Substitutions in a nanobody against 14-3-3-like protein GF14 iota

The target is 14-3-3-like protein GF14 iota isoform X1 from Camelina sativa: MSSSGSDKERETFVYMTKLSEQAERYDEMVETMKKVARVNSELTVEERNRLSVGYKNVIRARRASWKIMSSIKQNEECKGNESNVKHIKGYRQKVEDELANICQDILKPH

The starting nanobody, numbered sequentially along its chain, is: QVQLVESGGGLVQAGGSLRLSCAASGSISDTLMMGWYRQAPGKQRELVAAIMGSGRTAYADSVKGRFTLSRDNAKNTVYLQMNSLKPEDTAVYYCNVMSLDEYWGQGTQVTVSS

Predicted structure:
């Protein structure tokens, strides 16, 4: 264990990313891995791979939500429920906005 | 299942331009999220540009201002316009649906000579 406060803080964040991965809490996993990158400007190969796994899973979850919303939208369209269709489109747009933010994260941080 | 085929790569002088195409075998939904990636020899594959179903785009800092991503739903195709190319842009370029990156096509080679 390193004697510096910075090294100990980093070690804690790395441990927490491993816990969040095991718990399948991928949003937290990604956020905690970003904290690791801020303590040290360079991630190891293993740490970069772990961050990649986290992002893949966050995207997968939003895509699943998008698919559910699309299925519900189709059902409401068949019923002629125009007000509900409008609400579903709005909620689906919220999911798309979250995907856009994830893309920007992938493109910018280490 | 959407199948994606990359094309438009080639050899170009520094400062030149290329337009890459990503043709889909199925309908590209206006809500699907597409990405262009590149992999230089000995490096990891990296995302360089993404286009959301809304048409909103995002770019890596290394290509921002030089690359433009667009989609043509009538042709079922996504385009990457690459301008002011640099030797550092030399790579195999791939497109994919961002949530389905387990399968990768052959890609299209872009080589930028000085």
């Amino acid at each position: 264990m390193s004697s510096s406060g910075s090294d100990k803080e980093r070690e804690t964040f790395v441990y927490m990313t491993k816990l969040s991965e095991q718990a399948e809490r991928y949003d937290e996993m990604v956020e905690t891995m970003k904290k690791v990158a801020r303590v040290n400007s360079e991630l190891t190969v293993e740490e970069r791979n772990r961050l990649s796994v986290g992002y893949k899973n966050v995207i997968r979850a939003r895509r699943a939500s998008w698919k559910i919303m699309s299925s519900i939208k189709q059902n409401e369209e068949c019923k002629g429920n125009e007000s509900n269709v409008k609400h579903i489109k709005g909620y689906r747009q919220k999911v798309e906005d979250e995907l856009a933010n994830i893309c920007q994260d992938i493109l910018k941080p280490h | 299942q959407v199948q994606l085929v990359e094309s438009g790569g080639g050899l170009v002088q520094a400062g030149g331009s290329l337009r890459l195409s990503c043709a889909a075998s199925g309908s590209i939904s206006d809500t699907l999220m597409m990405g262009w990636y590149r992999q230089a020899p000995g490096k990891q594959r990296e995302l360089v540009a993404a286009i959301m179903g809304s048409g909103r785009t995002a770019y890596a800092d290394s290509v921002k201002g030089r690359f433009t991503l667009s989609r043509d739903n009538a042709k079922n195709t996504v385009y990457l316009q690459m301008n002011s190319l640099k030797p550092e842009d030399t790579a195999v370029y791939y497109c994919n649906v961002m949530s389905l990156d387990e399968y990768w096509g052959q890609g299209t080679q872009v080589t930028v000579s000085s």

All structures and binding effects here are computed estimates, untested by experiment.

The first candidate makes the substitution L100->Y in CDR3, where the leucine rests against target R63. Given this change, the model expects improved binding. The backbone of Y100 hydrogen-bonds to target R63 and K67, and binder D30 gains a salt bridge to target R92. The flat ring may seat the loop better beside these long, basic side chains. This candidate becomes the parent.

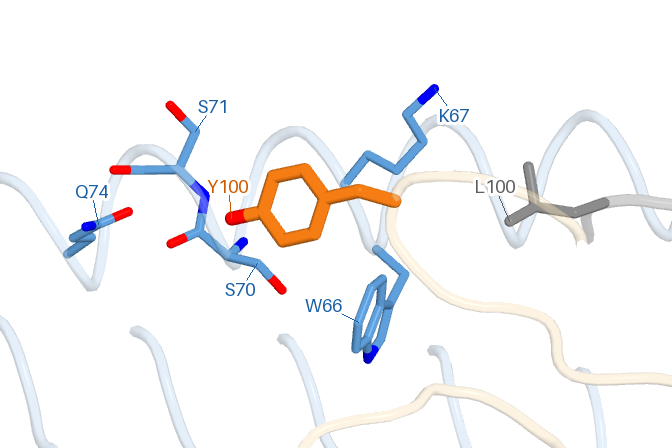
L100->Y near target W66, K67, S70, S71 and Q74, with the old binder laid onto the new pose, the old side chain gray, the new one orange and target residues blue. Here and below, any dashes link polar atoms that lie close in one sampled model; some don't hold up in repeat predictions, and the text doesn't count them.

Next, Y100->I replaces the tyrosine whose backbone bonds to target R63 and K67. Following this substitution, the nanobody is predicted to bind more weakly. Isoleucine only grazes R63, those bonds disappear, and binder L32 and M52 lose target L99. As with leucine, a branched aliphatic chain seems to position the backbone less well than a ring. Y100 stays.

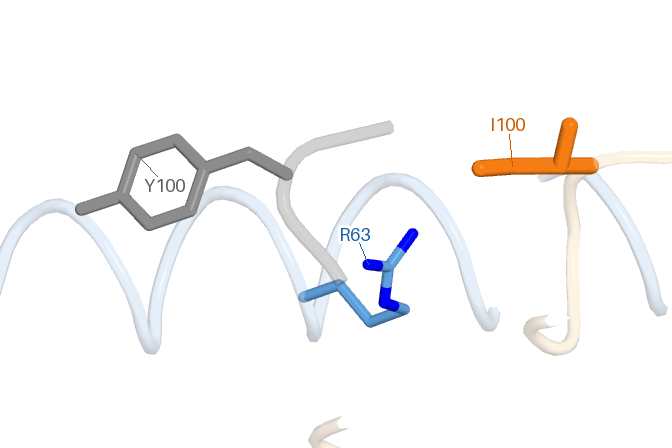
Y100->I beside target R63, with the old binder laid onto the new pose.

In CDR2, S54->R changes a serine in light contact with target Q93 and E96. Against the parent, this variant ties on predicted affinity. The arginine lies against Q93 but forms no salt bridge with E96, so its charge apparently goes unused. The parent is kept.

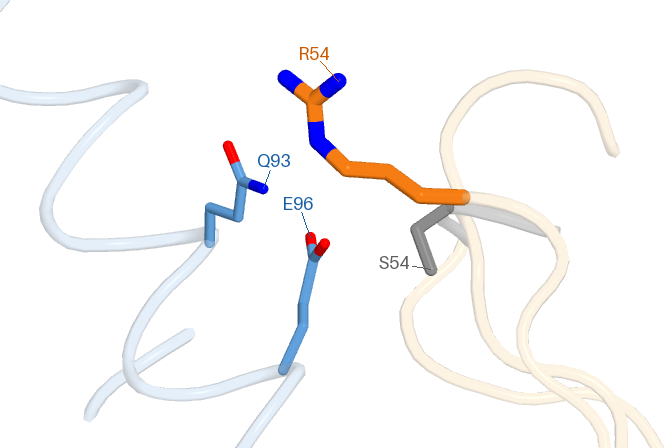
S54->R with target Q93 and E96.

A58->T, also in CDR2, replaces an alanine that brushes target Q104 and L107. Given threonine, the binder will likely bind no differently. The new side chain also reaches target A100 and C103, but only faintly, and is probably too short to bury much surface. It is not retained.

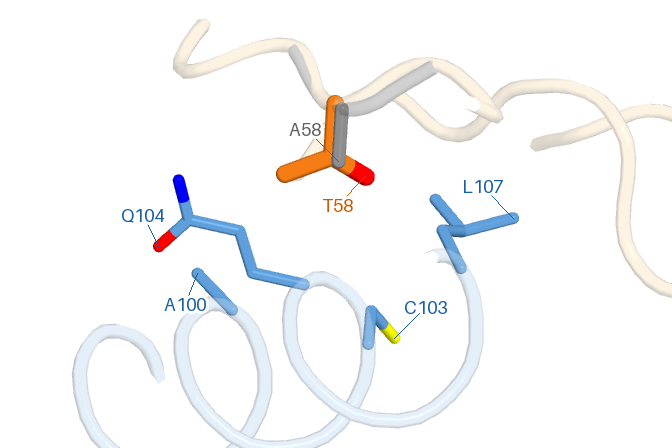
A58->T with target A100, C103, Q104 and L107.

Y100->H returns to the CDR3 residue whose backbone bonds to target R63 and K67. From what the model says, it likely has no effect on binding. Histidine preserves those bonds, which suggests that a flat ring matters more here than the tyrosine hydroxyl. The parent keeps tyrosine.

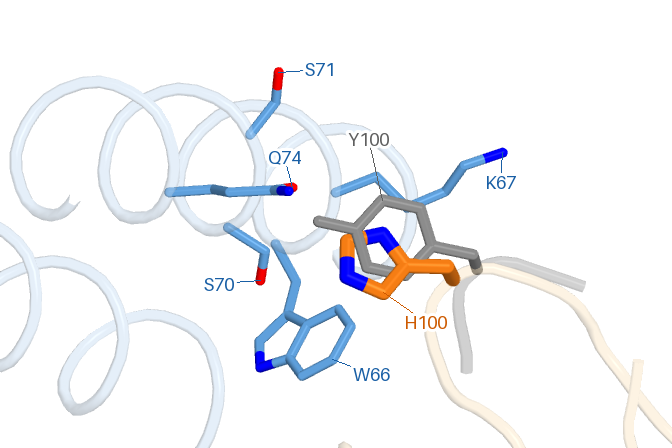
Y100->H near target W66, K67, S70, S71 and Q74.

Y59->F removes the hydroxyl from a CDR2 tyrosine that skims target L107. The model expects binding to be unaltered. Phenylalanine meets L107 just as lightly, so the hydroxyl appears to contribute little, and the parent stands.

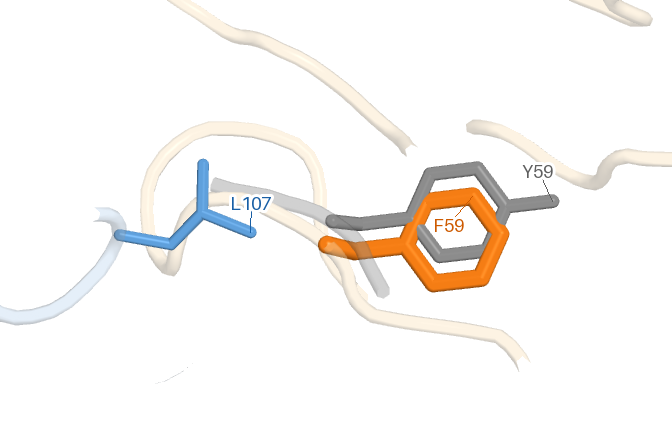
Y59->F beside target L107.

Y59->K puts a flexible, charged chain in that same spot near target L107. Following this change, the nanobody is predicted to bind as strongly as before. The backbone of K59 hydrogen-bonds to target Q104, and binder A58 settles against target C103. With three different side chains faring alike, position 59 looks permissive. Y59 remains.

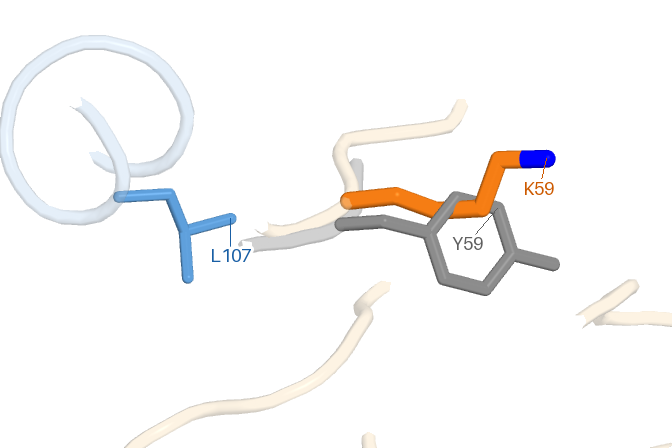
Y59->K beside target L107.

A58->L enlarges the alanine that lies loosely by target Q104 and L107. Against the parent, this variant wins on predicted affinity. Leucine presses against target A100. Binder M33 also meets target C103, while M52 leans on target E96 and the backbone of G53 hydrogen-bonds to it. Leucine probably fills space that alanine and threonine leave open, steadying CDR2 along the helix. This candidate, carrying L58 and Y100, becomes the parent.

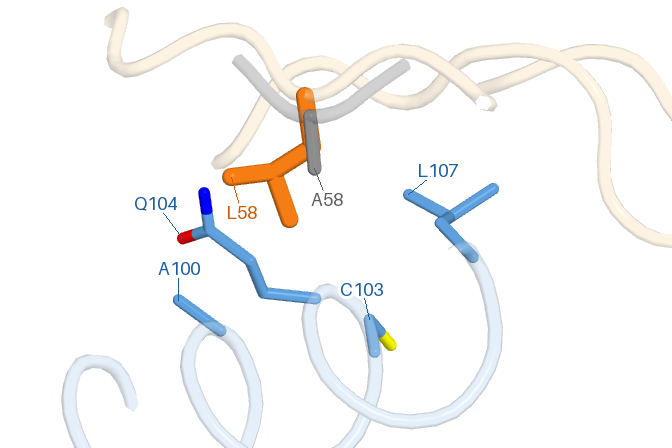
A58->L with target A100, C103, Q104 and L107.

In CDR1, L32->Y replaces a leucine nestled among target R63, W66, E96 and L99. With tyrosine, the binder will likely bind far worse. The ring keeps close contact only with W66, and binder M33, M52 and R56 lose their hold on target C103, L99 and A100, respectively. A larger, rigid side chain seems not to fit this hollow and may push its neighbors away. L32 stays.

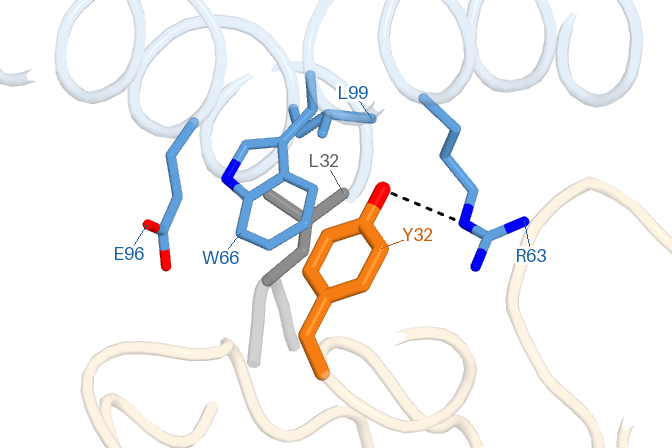
L32->Y among target R63, W66, E96 and L99.

Next door, T31->S trims a threonine that in this parent only brushes target W66. The model suggests no effect on binding. Serine brushes W66 too, so the missing methyl group was probably doing little. The parent is unchanged.

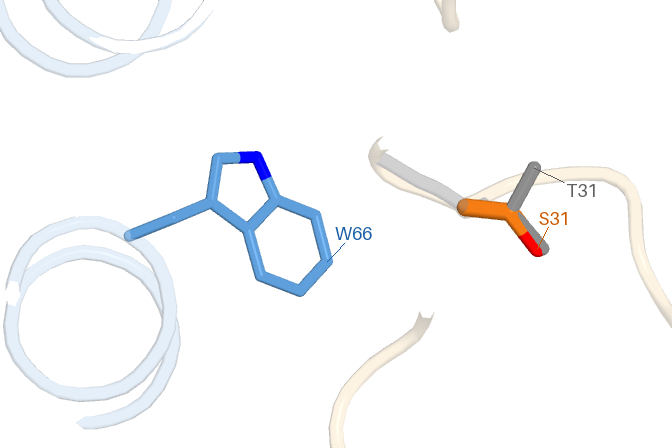
T31->S beside target W66.

M52->V shortens a CDR2 methionine lying across target E96, L99 and A100. Given valine, the model expects unaltered binding. Of these partners it keeps only A100, and binder G53 and S54 lose hydrogen bonds to E96. However, S54 now rests on target Q93 and bonds to D97, which may offset the loss. M52 is kept.

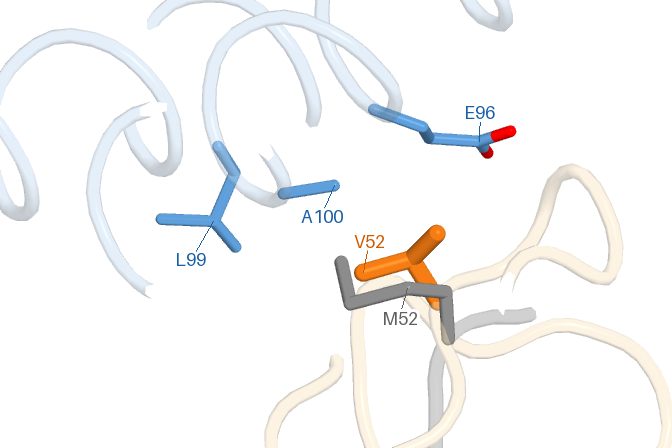
M52->V with target E96, L99 and A100.

E102->Q removes the charge from a CDR3 glutamate at the fringe of target R63. Following this substitution, predicted binding is weaker. The nanobody adopts a different pose, with the glutamine grazing target L107. Attraction between glutamate and arginine may help orient the parent, but so faint a contact does not establish the cause. E102 stays.

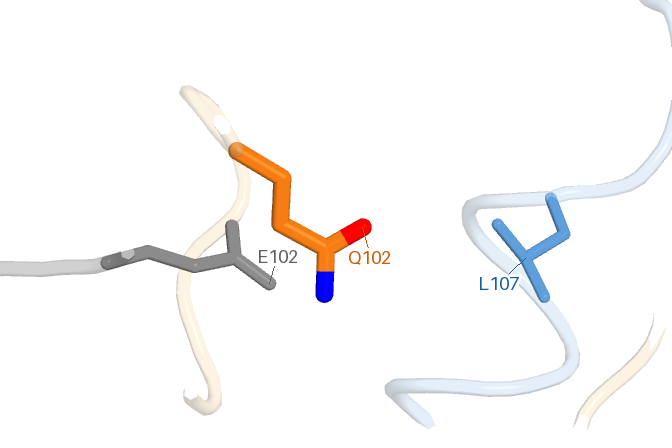
E102->Q beside target L107, with the old binder laid onto the new pose.

S99->A takes the hydroxyl from a CDR3 serine loosely bordering target R63, W66 and K67. Against the parent, this variant ties on predicted affinity. Alanine still skims R63 and W66. Elsewhere, binder D30 gains contact with W66 and a salt bridge to target K73, while M33 loses target L99. The hydroxyl looks dispensable, though the substitution is not carried forward.

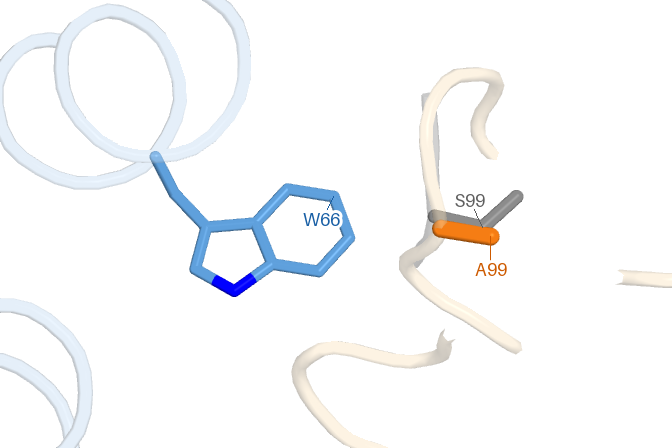
S99->A beside target W66.

D101->Q neutralizes a CDR3 aspartate that lightly touches target R63. With glutamine, the binder will likely bind no differently. The contact with R63 stays faint, while binder D30 gains target W66 and M33 loses target L99. This charge seems to matter less than its neighbor at 102. The parent is retained.

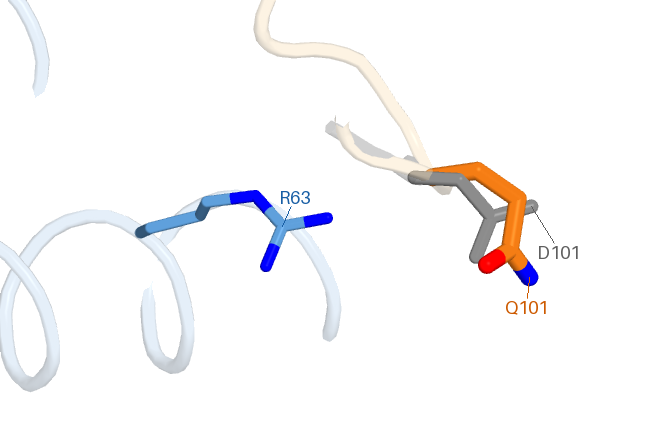
D101->Q beside target R63.

T31->V makes the CDR1 threonine at the edge of target W66 nonpolar. From what the model says, it likely leaves binding unchanged. Valine still only grazes W66. Binder D30 adds contacts with target W66, K73 and R92, and M33 loses target L99. Like serine, valine probably sits too far out to matter, and T31 remains.

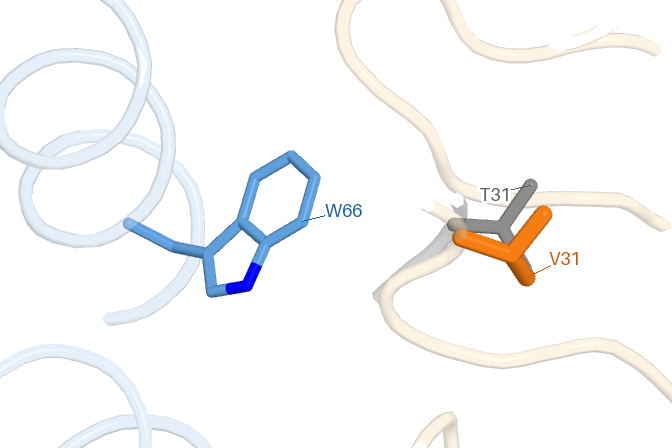
T31->V beside target W66.

M98->E introduces a charge in CDR3 where methionine lies against target R63. Given glutamate, the model expects unaltered binding. E98 contacts target I59 and forms a salt bridge with R63, but backbone hydrogen bonds from binder Y100 to R63 and from G53 to target E96 are lost. Those losses, with the cost of pulling a charge out of water, may cancel the gain. M98 stays.

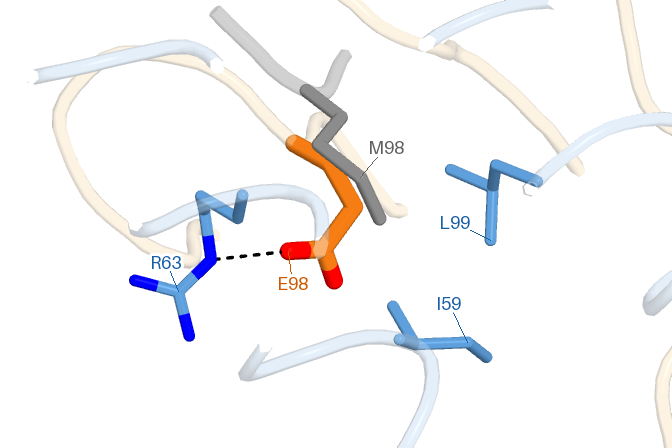
M98->E with target I59, R63 and L99.

The best design overall carries L100->Y and A58->L. It is predicted to bind far better than the starting nanobody, with moderate confidence in the modeled interface. Its sequence is: QVQLVESGGGLVQAGGSLRLSCAASGSISDTLMMGWYRQAPGKQRELVAAIMGSGRTLYADSVKGRFTLSRDNAKNTVYLQMNSLKPEDTAVYYCNVMSYDEYWGQGTQVTVSS

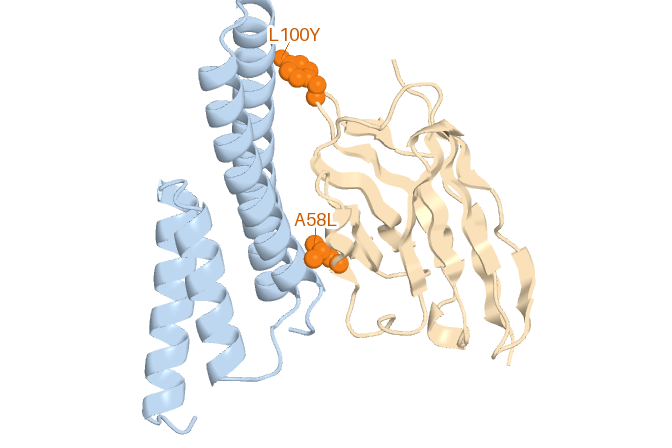
The whole final complex, with the target pale blue, the binder pale orange and side chains that differ from the start as orange spheres.

The predictions favor a binder that covers two neighboring helical stretches of this target, one bearing R63, W66 and K67, the other running from R92 to L107. Between them, binder position 32 suits a compact hydrophobic residue such as leucine. Position 100 favors a flat ring, tyrosine or histidine, with its backbone bonded to target R63 and K67. Position 58 favors leucine, which is long enough to rest on target A100.

Binder M33, L47 and M52 extend the nonpolar contact over target L99, A100, C103 and L107, though valine serves as well at 52. Around them, binder D30 pairs with target R92, G53 and S54 bond to E96, and R56 bonds to N101 and Q104. Positions 31, 54, 59, 98, 99 and 101 tolerate the substitutions tried without predicted gain, so a new contact or salt bridge alone is no guarantee. The models argue against a bulky ring at 32, leucine or isoleucine at 100, and neutralizing E102.